# Fitting a nanobody to a charged helical surface

Charged side chains are comfortable in water, so a binder that covers them must replace the interactions they lose. That was the problem at this site on a phage integrase central domain-containing protein from an unclassified Gilliamella, where helices and a connecting loop mixed acidic and basic residues with small nonpolar patches.

Target: MFFLSKLFKSTKPQTVNQWLDEYIKILDGRNLKPKTIEIKTYLIKVIRQQIGDNPLPQITPPDISKIIKIYTDQDKAPSAKCMYHLLKDVFREAYAHGWNDRNPAEP

Starting nanobody: DVQLVESGGGVVQPGGSLRLSCVASGYSVSDYMNGWYRQAPGKEREKVAHILTSGRLDYADSAKGRFTISRDESKNTVYLQMNSLRPEDTAAYYCRAFDLRTAEPYWGQGTLVTVSS

Here is the predicted structure of the unmutated complex.
């Protein structure tokens, strides 16, 4: 499998931050209003603060739950829902690109 | 340092045109989401137009069909072409840059547009 590891070397994000830099380009390419993009970018800033330096393939469901808890501890259920949906999409795209073997934000 | 300097404001008759420029330094205009905002006396600042890093454009309803946002990477400048100007377009116009990676906004100092007979 040496050939396959060589094929992934030049484009594979190693950390959550490196993946989020690429995910933002995907987000910007969607047909979203600028305000929606800004809101998601603020949420991504929180993701970076919590798990940004972590290895992308090693993110677990407890890592996701810890981020959601930031909002539920403050009784901010709508914000918690928005963050959960964003985390699901971030890792769904990572799974679709082959960077993760499962989506840690899915049950 | 991110800096934005607006120019091109002035006094114009109704139905006239102006082109606003926003010269950026400290970043490339293609790397940020850029926009124009305006604030009339006694009113809150409102969005006018955005150009996303992808080049996709978004306009406020009041600007559609009359205003055009664009950018020129070679001059590191964002433009607002304003046509068919009306007295209600009288405002201070502000350039804004938004860094999608850091969620940081940056503002220019503004340029005044007056539309009067």
């Amino acid at each position: 499998m040496f050939f396959l590891s060589k094929l992934f070397k030049s484009t594979k994000p190693q950390t959550v931050n490196q993946w989020l830099d690429e995910y933002i380009k995907i987000l910007d390419g969607r047909n979203l209003k600028p305000k929606t993009i800004e809101i998601k970018t603020y949420l991504i800033k929180v993701i970076r603060q919590q798990i940004g330096d972590n290895p992308l393939p090693q993110i677990t469901p407890p890592d996701i739950s810890k981020i959601i808890k930031i909002y539920t501890d403050q009784d901010k259920a709508p914000s918690a829902k928005c963050m959960y949906h964003l985390l699901k999409d971030v890792f769904r795209e990572a799974y679709a690109h082959g960077w993760n073997d499962r989506n840690p934000a899915e049950p | 340092d991110v800096q934005l300097v607006e120019s091109g404001g002035g006094v114009v008759q109704p139905g006239g045109s102006l082109r606003l420029s926003c010269v950026a330094s400290g970043y490339s205009v293609s790397d940020y989401m850029n926009g124009w905002y305006r604030q009339a006396p006694g009113k809150e600042r409102e969005k006018v137009a955005h150009i996303l890093t992808s080049g996709r454009l978004d306009y406020a309803d009041s600007a559609k069909g009359r205003f055009t946002i664009s950018r020129d990477e070679s001059k590191n400048t964002v433009y607002l072409q304003m046509n068919s100007l009306r007295p209600e377009d009288t405002a201070a116009y502000y350039c804004r840059a938004f860094d999608l990676r850091t969620a940081e906004p940056y503002w220019g100092q503004g340029t005044l547009v007056t539309v009067s007979s």

All structures and binding changes described here were computational predictions rather than experimental observations. Residues are numbered sequentially along each chain, without an antibody numbering scheme.

Initially, the nanobody's CDR2 loop lay against target residues D28 through I37, while CDR3 reached helical residues from D21 to R48. Each mutant was compared with the parent, meaning the best design so far. Substitutions always refer to the nanobody.

## E to H at position 104

E104 in CDR3 formed a salt bridge with target K45. With histidine there, predicted binding was essentially unchanged, and the parent stayed. H104 made no lasting contact, suggesting that the bridge contributed little.

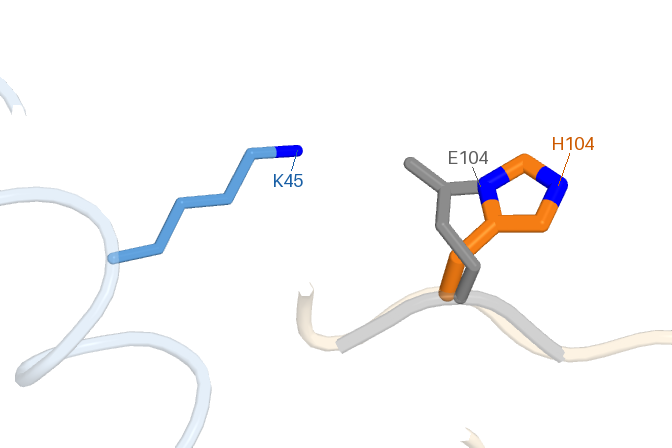
E to H at position 104 near target K45, with the old side chain gray, the new one orange and target residues blue. In every panel, a dashed line is a polar contact in that particular model; the text goes by what most predictions agree on, which may be fewer bonds.

## F to L at position 98, D to E at 99, A to F at 103

In CDR3, F98 rested against target E38, T41 and Y42, D99 grazed T41, and A103 touched T41 and Y42. This mutant came out far behind in the prediction and was dropped. It had no reliable modelled placement, so the contacts offered no explanation and no single substitution could be blamed.

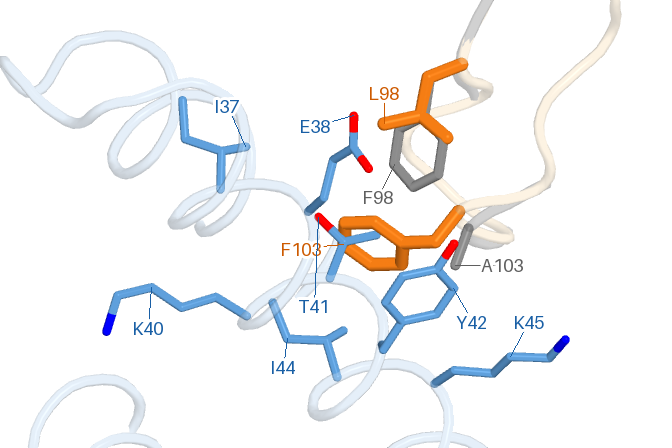
F to L at 98 and A to F at 103, overlaid on the parent's pose near target E38, T41 and Y42.

## T to I at position 53

T53 in CDR2 hydrogen-bonded to target D28. Isoleucine was predicted to improve binding, and this mutant became the parent. I53 lay against D28 and bonded to it through its backbone, while neighboring S54 gained a side-chain hydrogen bond to D28. The serine apparently took over the polar role, leaving position 53 free to add nonpolar contact.

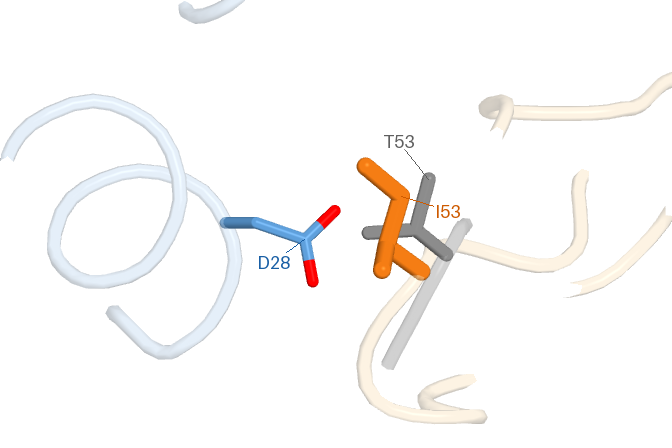
T to I at position 53 beside target D28.

## S to F at position 54

S54 bonded to target D28 through both backbone and side chain. The phenylalanine mutant was predicted to bind much more weakly and was discarded. F54 kept the backbone bond and touched target K6, K25 and D28, but its bulky ring probably suited these charged surroundings poorly.

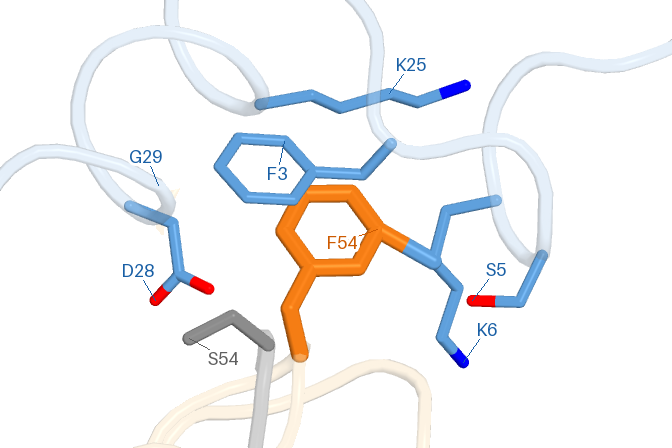
S to F at position 54 near target K6, K25 and D28.

## F to S at position 98, D to N at 99, L to Y at 100

In the parent, F98 contacted target E38 and T41, D99 brushed T41, and L100 sat against I24 and I37. Together, the substitutions were predicted to impair binding severely, and none was kept. The mutant could not be positioned with confidence, leaving the cause unresolved.

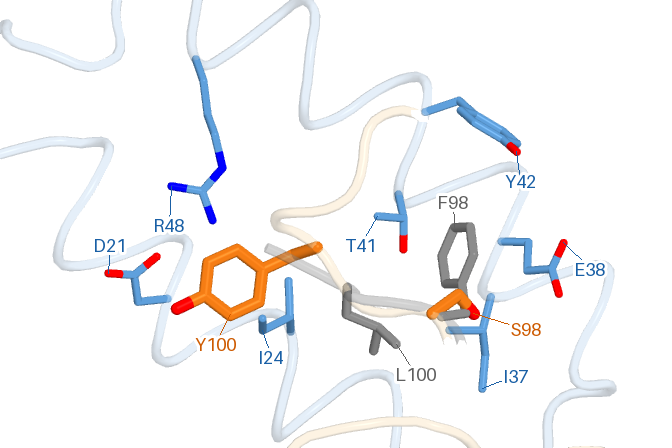
F to S at 98 and L to Y at 100, overlaid on the parent's pose near target I24, I37, E38 and T41.

## F to Y at position 98

The F98 ring lay against target E38 and T41. Tyrosine came out ahead in the prediction and was carried forward. Y98 retained the E38 contact and hydrogen-bonded to T41, which binder L100 now also touched. The added hydroxyl likely let the ring satisfy a polar neighbor while still covering the helix.

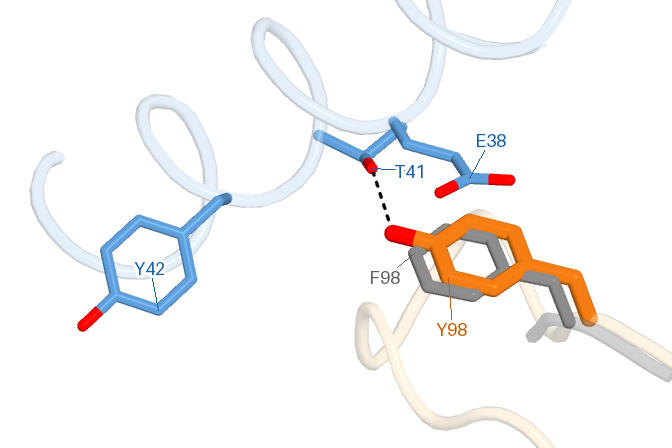
F to Y at position 98 beside target E38, T41 and Y42.

## D to M at position 58, R to S at 96, E to Y at 104

D58 in CDR2 paired with target K33 and touched P34. In CDR3, R96 formed a salt bridge with E38, while E104 hardly reached K45. The combination was predicted to diminish binding sharply and was rejected. M58 rested on K33 and P34, but S96 and Y104 had no persistent contacts. Losing the R96 bridge was a plausible cause, though it was never tested alone.

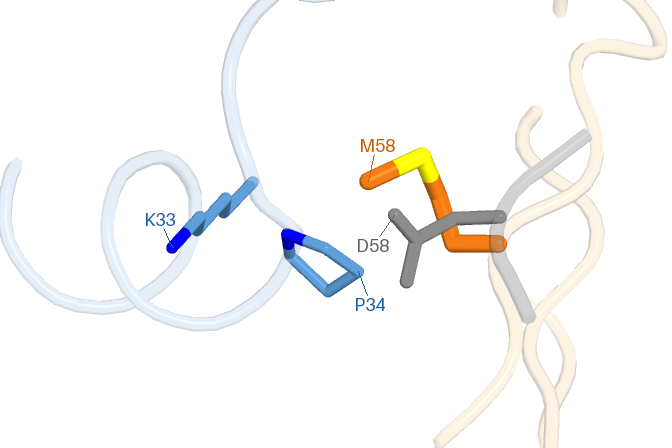
D to M at position 58 beside target K33 and P34.

## S to T at position 28, L to F at 52, I to M at 53

The binder's S28, in CDR1, had no regular target contact. L52 touched target D28 and I37, and I53 lay against D28 with a backbone hydrogen bond. This mutant was predicted to bind more tightly and became the parent.

T28 stayed out of contact, M53 preserved the isoleucine's interactions, and F52 additionally reached target P34. Binder R56 gained contact with R30 and a hydrogen bond to the D28 backbone. Fuller packing around CDR2 may explain the gain, but the substitutions shared the credit.

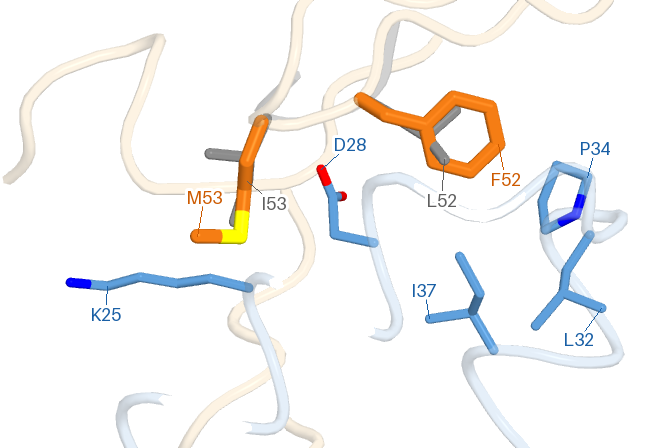
L to F at 52 and I to M at 53 near target D28, P34 and I37.

## D to N at position 58, Y to F at 98, E to Q at 104

D58 and E104 formed salt bridges with target K33 and K45, respectively, and Y98 hydrogen-bonded to T41. The mutant came out behind in the prediction, so the parent remained. These polar interactions vanished, and binder L100 lost contact with D28 and T41. Undoing the earlier tyrosine substitution probably contributed, although its share was uncertain.

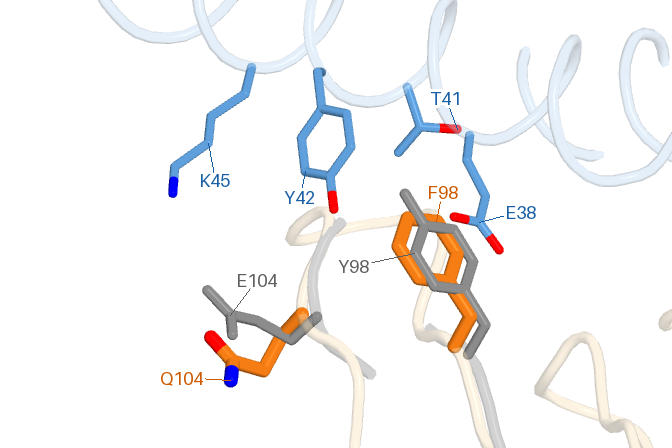
Y to F at 98 and E to Q at 104 near target E38, T41, Y42 and K45.

## D to H at position 58

D58 paired with target K33 and rested on P34. Histidine left predicted binding about level and was not adopted. H58 touched both residues without a salt bridge, suggesting that packing could stand in for charge here.

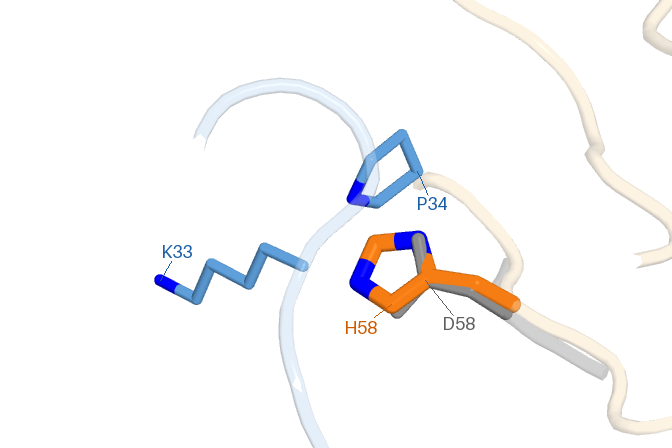
D to H at position 58 beside target K33 and P34.

## L to I at position 100

L100 nestled among target I24, D28, I37 and T41. Its isomer was predicted to impair binding, so leucine stayed. I100 touched the same residues, leaving the loss unexplained by contacts alone. Branching closer to the backbone may have fitted less comfortably.

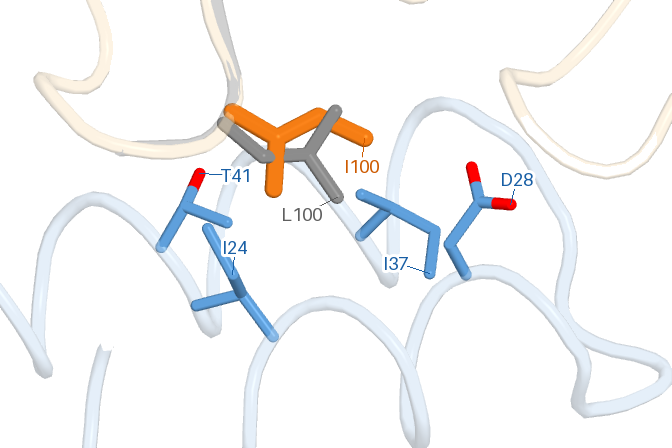
L to I at position 100 among target I24, D28, I37 and T41.

## Y to A at position 98

Y98 lay against target E38 and bonded to T41. Predicted binding was far weaker with alanine, and tyrosine was retained. A98 scarcely reached E38, and binder R56, L100 and E104 also lost contacts. The ring therefore seemed to support the surrounding interface too.

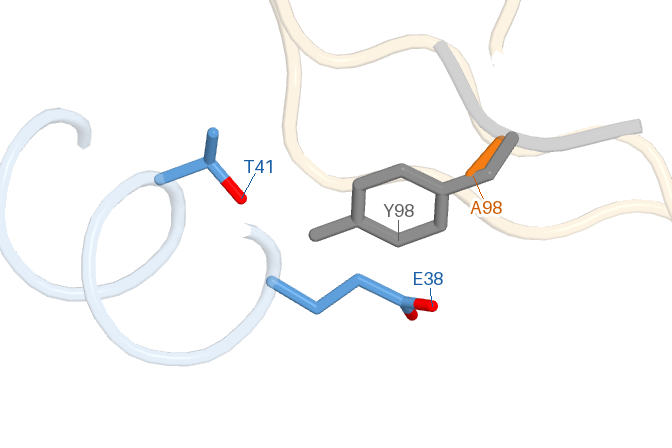
Y to A at position 98 beside target E38 and T41.

## F to I at position 52

F52 spanned target D28, P34 and I37. Isoleucine was predicted to diminish binding and was set aside. I52 no longer reached D28, and binder R56 lost the interactions it had gained when F52 arrived. The broad ring probably filled this space better.

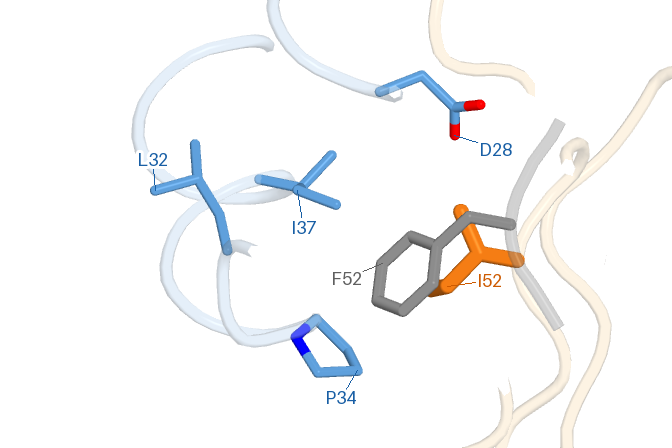
F to I at position 52 near target D28, L32, P34 and I37.

## T to A at position 102

T102 in CDR3 only skimmed target K45. Alanine made little difference to predicted binding, and the parent stayed. A102 was similarly peripheral, and binder R101 lost its backbone hydrogen bond to target R48, apparently at little cost.

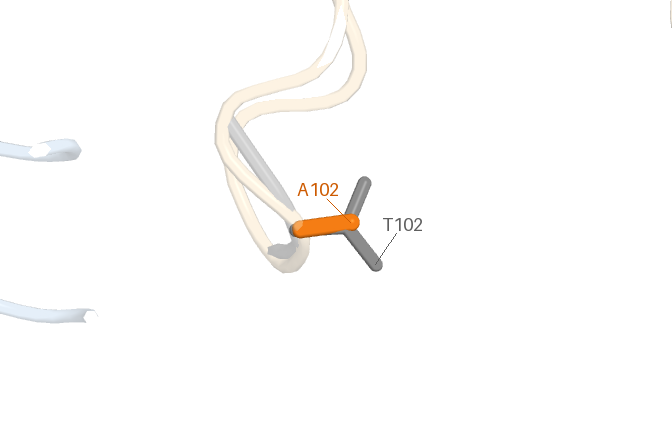
T to A at position 102, with no target residue close enough to draw.

## R to E at position 101

R101 in CDR3 lay against target D21, formed a salt bridge with it, and bonded to R48 through its backbone. The charge reversal came out far behind in the prediction and was dropped. E101 touched I24 but put negative charge near D21, likely turning attraction into repulsion.

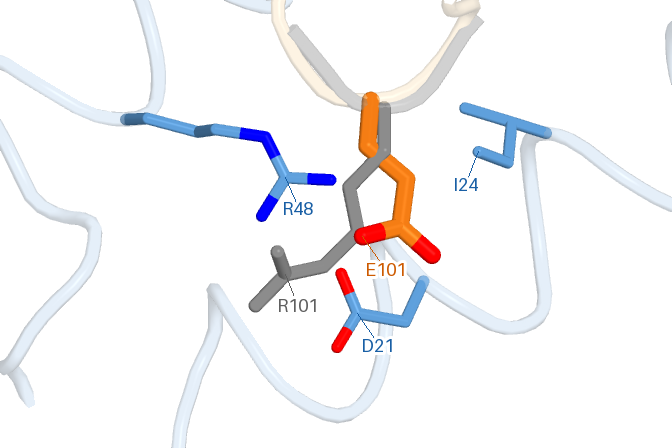
R to E at position 101 near target D21, I24 and R48.

## S to G at position 54

The backbone and hydroxyl of S54 both engaged target D28. The glycine mutant roughly tied with the parent in the prediction and did not replace it. G54 kept the backbone bond. The hydroxyl thus seemed dispensable, pointing to bulk as phenylalanine's earlier problem.

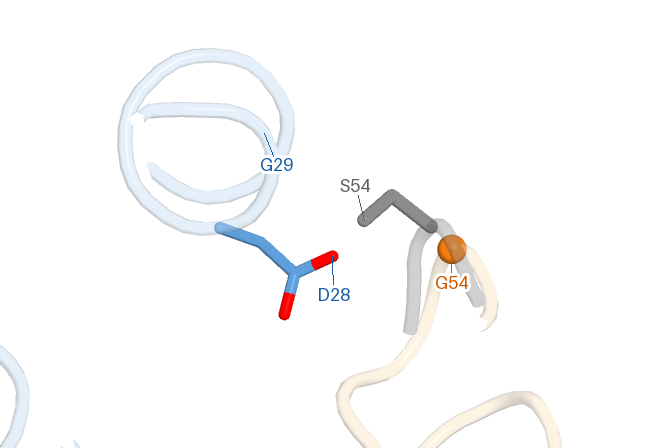
S to G at position 54 beside target D28 and G29.

## Y to R at position 32

The binder's Y32, in CDR1, had no sustained target contact. Predicted binding barely moved with arginine, and tyrosine stayed. R32 likewise made no lasting contact, while the bridge from binder E104 to target K45 disappeared, again suggesting that it mattered little.

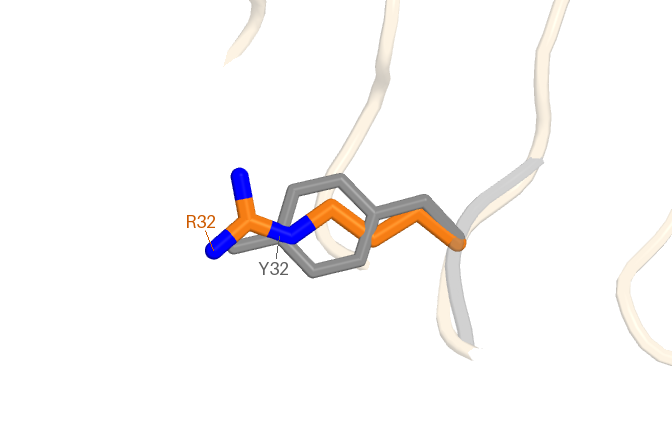
Y to R at position 32, with no target residue close enough to draw.

## What the predictions favored

The best design carried T28, F52, M53 and Y98. It had a confidently modelled interface and was predicted to bind far more tightly than the starting nanobody.

Final nanobody: DVQLVESGGGVVQPGGSLRLSCVASGYTVSDYMNGWYRQAPGKEREKVAHIFMSGRLDYADSAKGRFTISRDESKNTVYLQMNSLRPEDTAAYYCRAYDLRTAEPYWGQGTLVTVSS

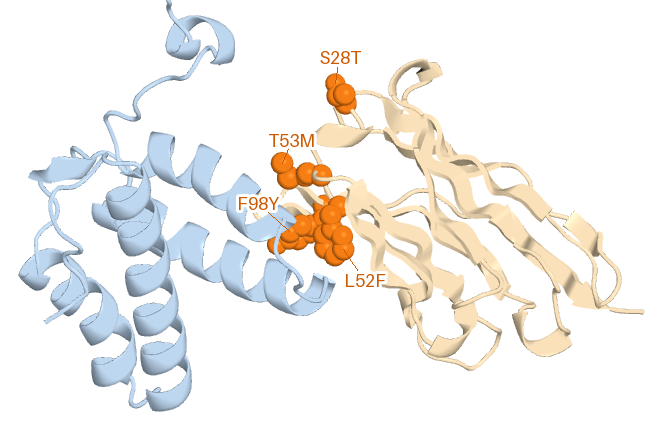
The final complex, with the target pale blue, the nanobody pale orange and side chains differing from the start as orange spheres.

In CDR2, the predictions favored an aromatic ring at position 52 over target D28, P34 and I37, a nonpolar side chain at 53, and a small residue at 54, with the backbone at 53 and 54 bonding to D28. In CDR3, they favored tyrosine at 98 against E38 and T41, leucine at 100 between I24 and I37, and arginine at 101 facing D21.

Binder R56 along the target loop and R96 opposite E38 looked worth preserving, although neither was changed alone. Binder positions 32, 58, 102 and 104 tolerated the single substitutions tried, so not every salt bridge appeared necessary. The predictions argued against bulk at 54, loss of the ring at 52 or 98, isoleucine at 100 and negative charge at 101.